# A nanobody on the surface of a Thermoprotei CRM domain

The surface covered by this nanobody consisted of the face of a helix, the end of a preceding helix, the loop joining them, and a few neighbouring loop and strand residues. It belonged to a CRM domain-containing protein from Thermoprotei, and the sequence used may represent just one domain. All structures and outcomes described here were predicted by computer models, and none was checked in the laboratory.

Target sequence: MSSSVFQRKDIPVVNIGKKGLDEAVLEEIKNVLKARGIVKVKLLKNFREAYGLSPEEAAVVLSQRLSAEIVGVRGFVIVLKKTIRGH

Starting nanobody (VHH, 120 residues): EVQLVESGGGLVQAGGSLRLSCAASGFTKRILLMTWYRQAPGKEREWVAAISEEGVTDYADSVKGRFTISRDNSKNTVYLQMNSLKPEDTAVYYCNVVELLTPRRARRYWGQGTQVTVSS

Predicted starting complex, target first:
């Protein structure tokens, strides 16, 4: 929602690198969302080169795959949060 | 053979509306994402809106509230409804599809573009 979310240090970080969007990576992020409600996803160089997605595009893909709401995108960091509506 | 066929561009007065279409065919693997980009003269190509295979959307700040991306899965077609058009929206609009080749690699395809011109 606001740019200040990117400065918060209490939000867990998960990197996406050479494994891409495989099930193990998605499961890791999903578990963080379940446990903590919010996650910073950092798109590493290897992922960016292999997928060719912009950070904005990657946010949309992750939002779908994780059933999570996009809080914001800054640089190569995406903030996602658990969907409040339960769906 | 992969094809992206764009249509719906044209000349419109400020405040008007246009609907762009992009029909996608020939993909043999899962389509991750369908996206609209635009490029104005002398500027870099910029992301406008994206829609995932299950309908999750997001928009560039400059078009939020005015543009709506949607898709028709039965026709494998993506649309961009553009309302309240401004001269600043003048650009060539490109359809883009991202195909997931493996869990670790994707491939991007571009349409040829359709011109949108908004006169004041």
């Amino acid at each position: 929602m606001s740019s200040s979310v990117f400065q918060r240090k209490d939000i867990p970080v998960v990197n996406i690198g050479k494994k891409g969007l495989d099930e193990a990576v998605l499961e890791e992020i999903k578990n963080v969302l379940k446990a903590r409600g919010i996650v910073k996803v950092k798109l590493l160089k290897n992922f960016r080169e292999a997928y060719g997605l912009s950070p904005e595009e990657a946010a949309v893909v992750l939002s779908q795959r994780l059933s999570a709401e996009i809080v914001g995108v800054r640089g190569f960091v995406i903030v996602l949060k658990k969907t409040i509506r339960g769906h | 053979e992969v094809q992206l066929v764009e249509s719906g561009g044209g000349l419109v007065q400020a405040g008007g509306s246009l609907r762009l279409s992009c029909a996608a065919s020939g993909f043999t693997k899962r389509i991750l994402l369908m996206t609209w980009y635009r490029q104005a003269p002398g500027k870099e190509r910029e992301w406008v809106a994206a829609i995932s295979e299950e309908g999750v959307t997001d928009y560039a700040d400059s078009v939020k509230g005015r543009f709506t991306i949607s898709r028709d899965n039965s026709k494998n077609t993506v649309y961009l409804q553009m309302n309240s058009l401004k001269p600043e929206d003048t650009a060539v609009y490109y359809c883009n599809v991202v195909e997931l080749l493996t869990p670790r690699r994707a491939r991007r395809y571009w349409g040829q573009g359709t011109q949108v011109t908004v006169s004041s």

Residues are numbered sequentially along each chain, without an antibody numbering scheme. The target's helical face ran from E56 to R65, with A50 and Y51 on the preceding helix, G52 to S54 in the connecting loop, and I70 on a strand. Every substitution was made in the binder, and each candidate was built from and compared with the incumbent, the best design up to that point.

## CDR3 and the target's connecting loop

E54D/R108L, which altered CDR2 and CDR3 together, was far inferior to the starting design by the score. Binder E54 had packed against target Q64 and hydrogen-bonded to it through the backbone. Binder R108 had formed a salt bridge with target E57 and a hydrogen bond to the backbone of target G52. The candidate had no reliable predicted pose. Leucine can make neither of the arginine's bonds, but the shortening at position 54 could also have contributed.

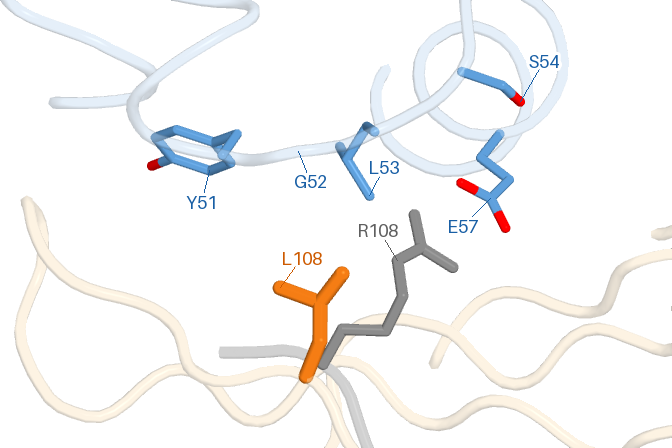
R108L overlaid on the earlier pose near target G52 and E57, with the old side chain gray, the new one orange and target residues blue. Throughout, dashed lines are the polar contacts of just the one model drawn; the text counts only contacts that most of the models share.

R108E, a single substitution at the same CDR3 position, was also far inferior, and the model could not place the binder with confidence. Glutamate cannot donate a hydrogen bond to target G52, and in the old pose it would have brought a negative charge toward target E57, probably turning attraction into repulsion.

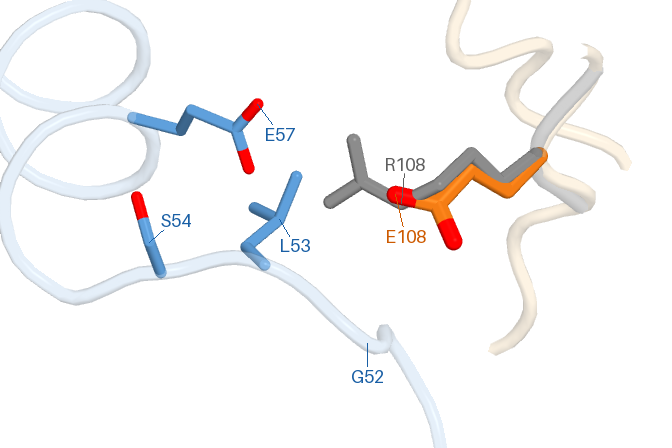
R108E overlaid on the earlier pose beside target G52, L53, S54 and E57.

With R108Y, the score was again far inferior and no dependable pose emerged. Tyrosine is large and can donate a hydrogen bond, but it is uncharged. Since a neutral replacement failed too, the likely requirement was arginine's combination of positive charge, reach and multiple donors, which served target E57 and G52 at once.

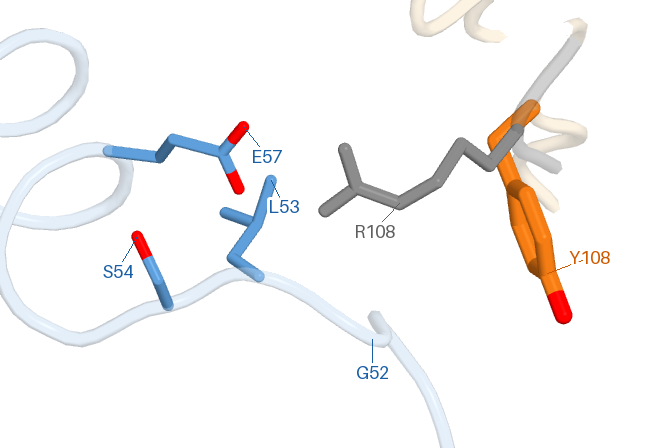
R108Y overlaid on the earlier pose beside target G52, L53, S54 and E57.

P103R, earlier in CDR3, was inferior by the score. The proline's backbone had hydrogen-bonded to target Y51, whereas the arginine found no lasting contact. Binder L32 also lost its packing on target Y51, binder R104 left target K19, and binder A106 lost its backbone-to-backbone hydrogen bond with target A50. Proline restricts backbone motion, so these scattered losses suggested that it had helped shape the loop.

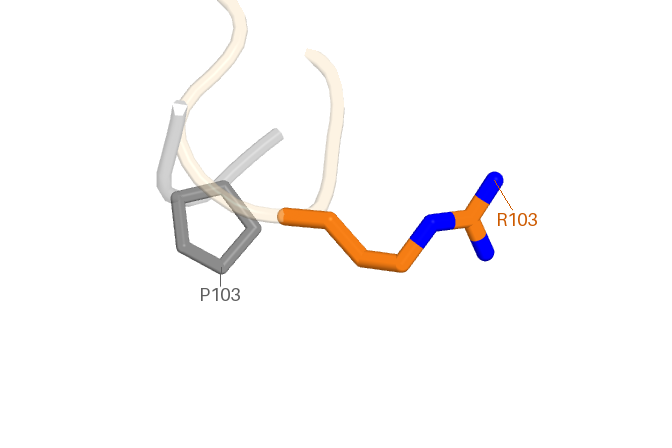
P103R with the old binder laid onto the new pose, where no target residue is close enough to be drawn.

## CDR2 and CDR1 along the target's helix

The CDR2 substitution D58T scored as inferior to the incumbent, still the starting design. The aspartate had rested against target I70, while the threonine packed on target E56 and V60. The bond between binder A106 and target A50 disappeared as well. A side chain branched next to the backbone may have seated the binder slightly differently on the helix.

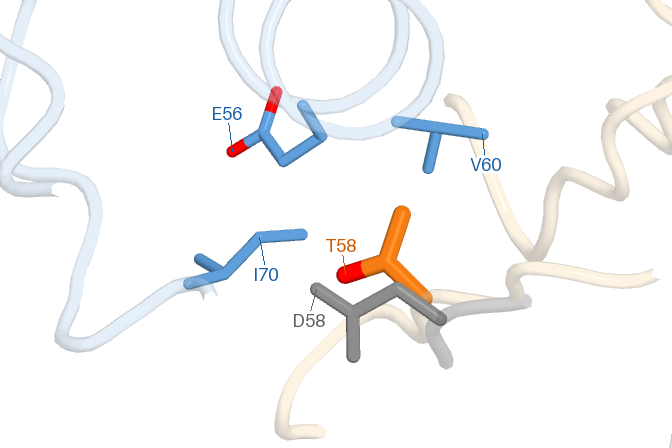
D58T among target E56, V60 and I70.

E53Y, also in CDR2, gave an inferior candidate. The glutamate had hydrogen-bonded to target Q64 through both backbone and side chain, and the tyrosine kept only the backbone bond. A carboxylate is a good acceptor for a glutamine amide, and the bulky ring apparently offered nothing in exchange.

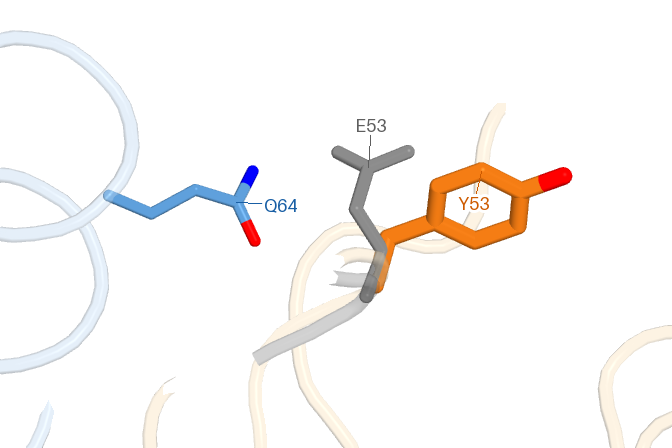
E53Y next to target Q64.

By the score, A50V in the binder's CDR2 was inferior. The alanine had only grazed target V60; the valine packed on both V60 and target E57, while binder A106 lost its bond to target A50. Added packing was therefore no guarantee of improvement. The branched, nonpolar group may have crowded E57, whose carboxylate was engaged by binder T35, Y37 and R108.

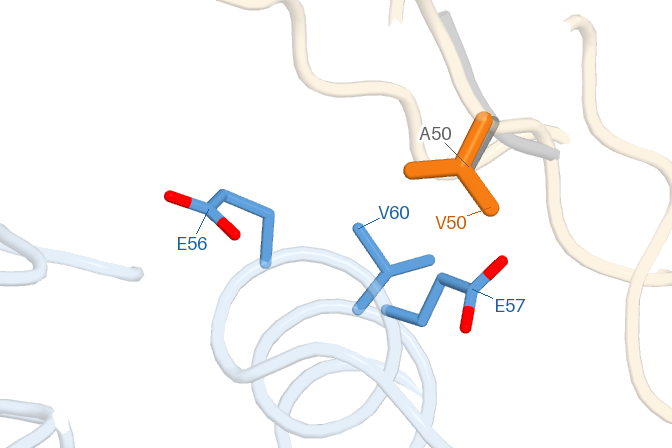
Binder A50V facing target E56, E57 and V60.

The CDR2 pair V56Q/D58V was inferior too. Binder V56 had packed on target V60 and Q64. The glutamine kept the Q64 packing and added hydrogen bonds to target S63 and the Q64 backbone, and binder W47 gained contact with target E57. At position 58, valine traded target I70 for E56 and V60, just as threonine had. That echo cast suspicion on D58V, although neither substitution was tested alone.

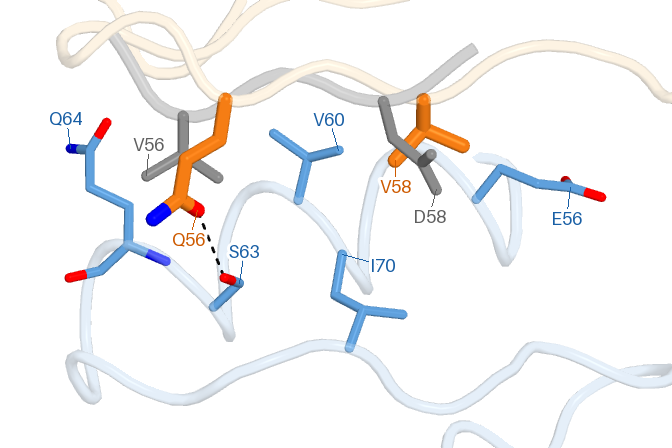
V56Q/D58V beside target E56, V60, S63, Q64 and I70.

R30L, in CDR1, left the score essentially unchanged and was not carried forward. The arginine had sat close to the like charge of target R65, which the leucine merely brushed. Removing that apparent repulsion brought no benefit, perhaps because flexible, charged side chains can avoid each other in water.

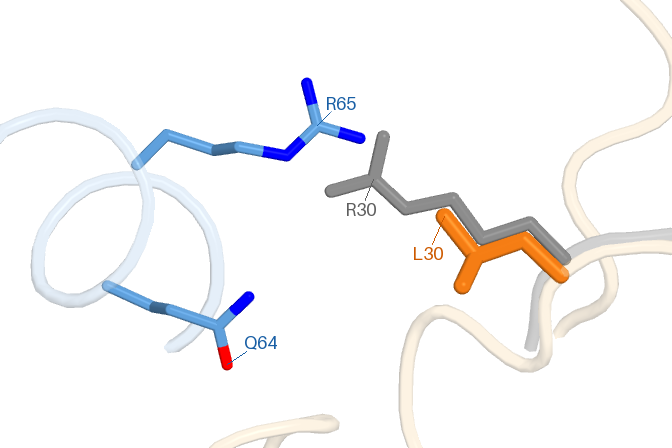
R30L near target Q64 and R65.

S52M, in CDR2, was far inferior to the incumbent. The serine had both packed against target Q64 and hydrogen-bonded to it, and with methionine the model found no convincing pose. Methionine lacks the hydroxyl and is much longer, so it probably could not fit where the loop lay close against the helix.

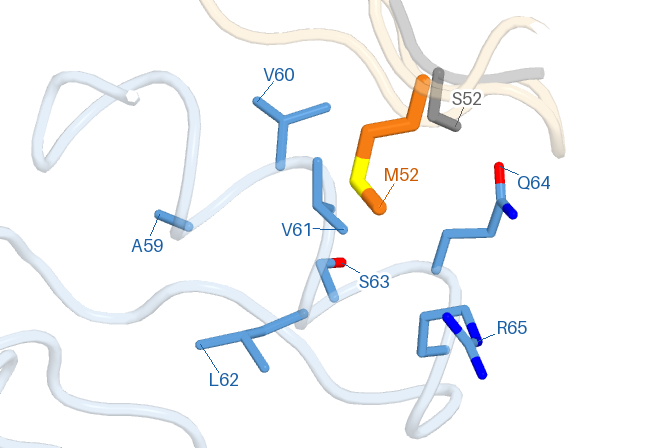
S52M overlaid on the earlier pose along the target helix from A59 to R65.

A50S, in the binder's CDR2, was superior by the score and became the incumbent. The serine turned alanine's glancing contact with target V60 into packing, without pressing on target E57 as valine had. The position seemed to have room for a small addition, and a hydroxyl may have suited the polar surroundings, though no new hydrogen bond to the target appeared.

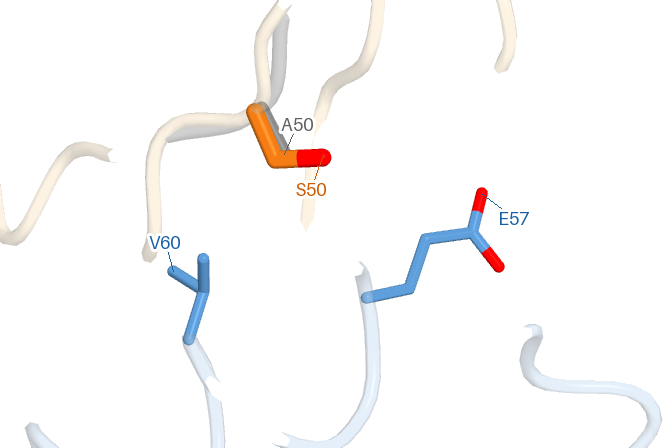
Binder A50S facing target E57 and V60.

Added to this incumbent, V56Y in CDR2 scored about level with it and was not retained. The valine had packed on target V60 and Q64, and the tyrosine lay against S63 and Q64. The ring thus exchanged one patch of the helix for another, apparently an even trade.

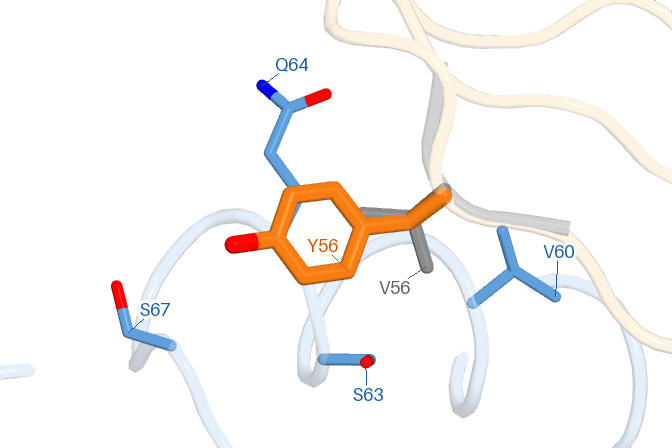
V56Y beside target V60, S63, Q64 and S67.

## The CDR loops around the rim of the site

V56Y/R105G, spanning CDR2 and CDR3, was superior to the A50S incumbent, and both substitutions were carried forward. The tyrosine again moved the packing from target V60 to S63 while keeping Q64. Binder R105 had scarcely reached target A50 and Y51, but the glycine's backbone hydrogen-bonded to Y51, and the corresponding bond from binder P103 was lost. Because V56Y alone had been neutral, the gain pointed to R105G, at least in the presence of Y56. Glycine's conformational freedom may have let CDR3 settle more comfortably against Y51.

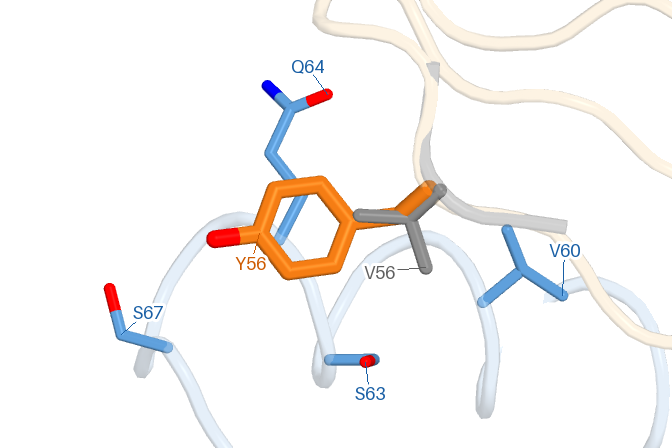
The V56Y substitution of V56Y/R105G beside target V60, S63, Q64 and S67.

For E54R in CDR2, the score was far inferior. The glutamate's packing and backbone hydrogen bond with target Q64 gave way to a complex with no trustworthy pose. Arginine could in principle make the same backbone bond, so the contacts alone did not explain this. Its length, or its positive charge one residue along from target R65's position, may have been unwelcome.

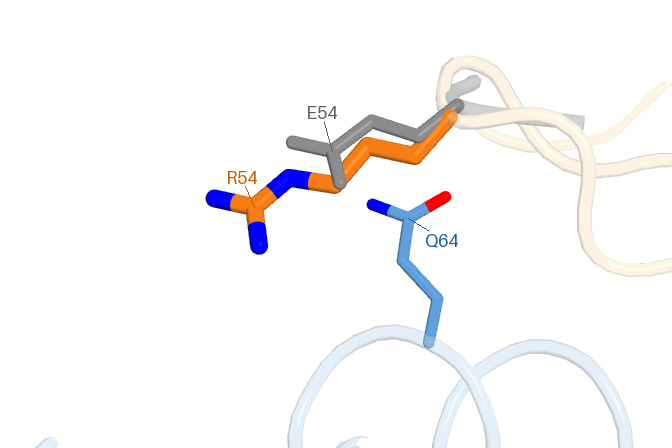
E54R overlaid on the earlier pose next to target Q64.

D58S, in CDR2, was neither superior nor inferior, and the incumbent stayed. Packing on target I70 dwindled to faint contacts with I70 and V60, while binder Y56 gained packing on target S67. In this background, then, neither the negative charge nor firm contact with I70 was essential. The earlier trouble with threonine and valine may have come from their branching.

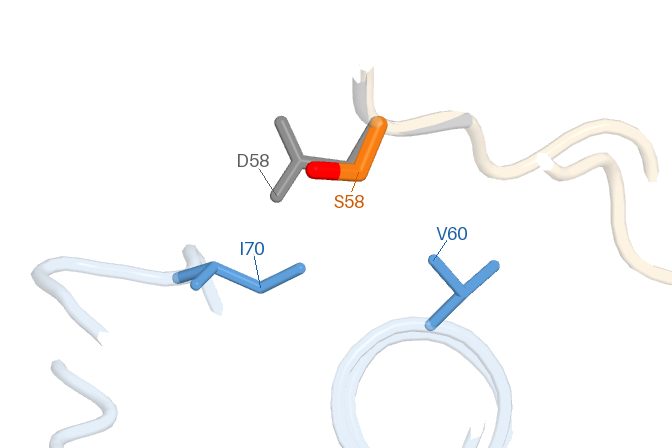
D58S near target V60 and I70.

The neighbouring CDR2 substitution T57L proved inferior. The threonine had just skimmed target V60, and the leucine did little more at V60 and I70. Binder Y56 gained target S67, and binder A106 lost its bond to target A50. With so little direct contact, the cause was unclear; threonine may have supported the local backbone shape better.

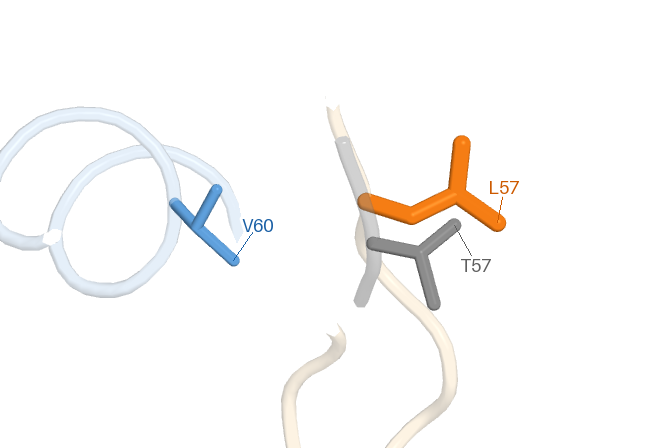
T57L near target V60.

L32H, in CDR1, was superior by the score and replaced the incumbent. The leucine had by then been packing on target V61, whereas the histidine held no stable target contact. Elsewhere, binder L100 gained packing on target Y51, binder Y56 gained target S67, and the bond from binder A106 to target A50 was lost. The last two changes had also accompanied the inferior T57L, so neither was a reliable guide to outcome. Any benefit was probably indirect, perhaps through L100 settling against Y51.

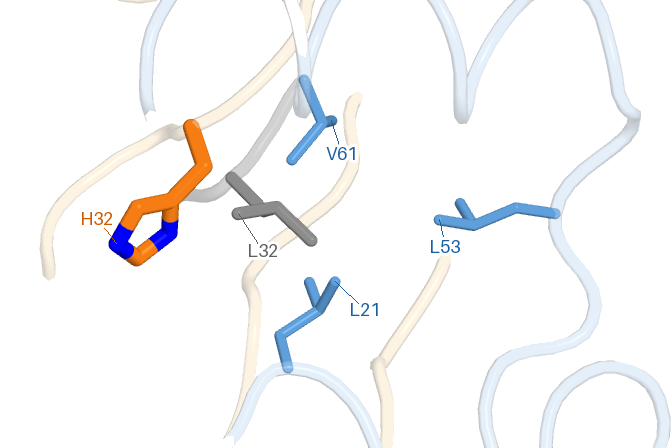
L32H with target L21, L53 and V61.

## The whole interface

The best design overall carried L32H/A50S/V56Y/R105G. It was far superior to the starting design by the score, and its interface was predicted with confidence.

Final sequence: EVQLVESGGGLVQAGGSLRLSCAASGFTKRIHLMTWYRQAPGKEREWVASISEEGYTDYADSVKGRFTISRDNSKNTVYLQMNSLKPEDTAVYYCNVVELLTPRGARRYWGQGTQVTVSS

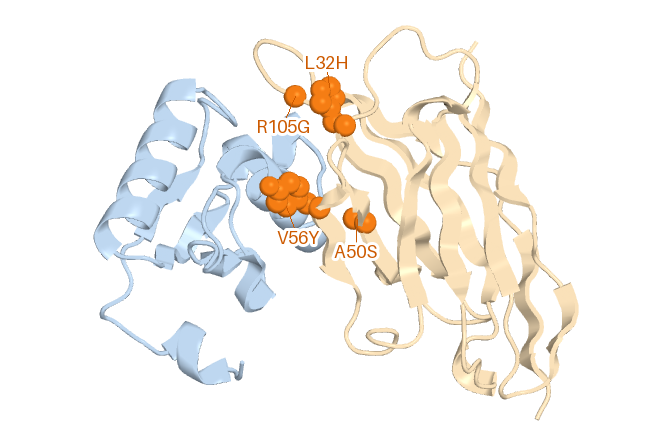
The final complex, with the target pale blue, the binder pale orange and the side chains that differ from the start shown as orange spheres.

The predictions favor a binder that meets target E57 and Q64 with well-matched polar groups. Arginine at binder position 108 bridged target E57 and the G52 backbone, with framework Y37 also hydrogen-bonding to E57. At target Q64, the preferred arrangement was a small hydroxyl at binder position 52 and glutamates at 53 and 54. Both glutamates bonded through their backbones in the final model, so the side-chain bond of E53 may not be the whole reason for that preference.

Around these anchors, the predictions favor close but uncrowded packing. Binder L33 covered target E57, V60 and V61, W47 lay on target E56, and V98 met target L53. Serine suited binder position 50, position 56 accepted valine or tyrosine, and position 58 accepted aspartate or serine. In CDR3, L100, R104 and A106 packed on target Y51, and R104 also bonded to the backbone of target K18. Proline at 103, glycine at 105 alongside Y56, and histidine at 32 were favored, plausibly for their effects on loop shape.

The changes to avoid, according to the models, are loss of the arginine at binder position 108, bulk at 52 or 53, arginine at 54 or 103, leucine at 57, and side chains branched next to the backbone at 50 and probably 58. Extra contacts alone did not make a design better when the new side chain fitted its surroundings poorly.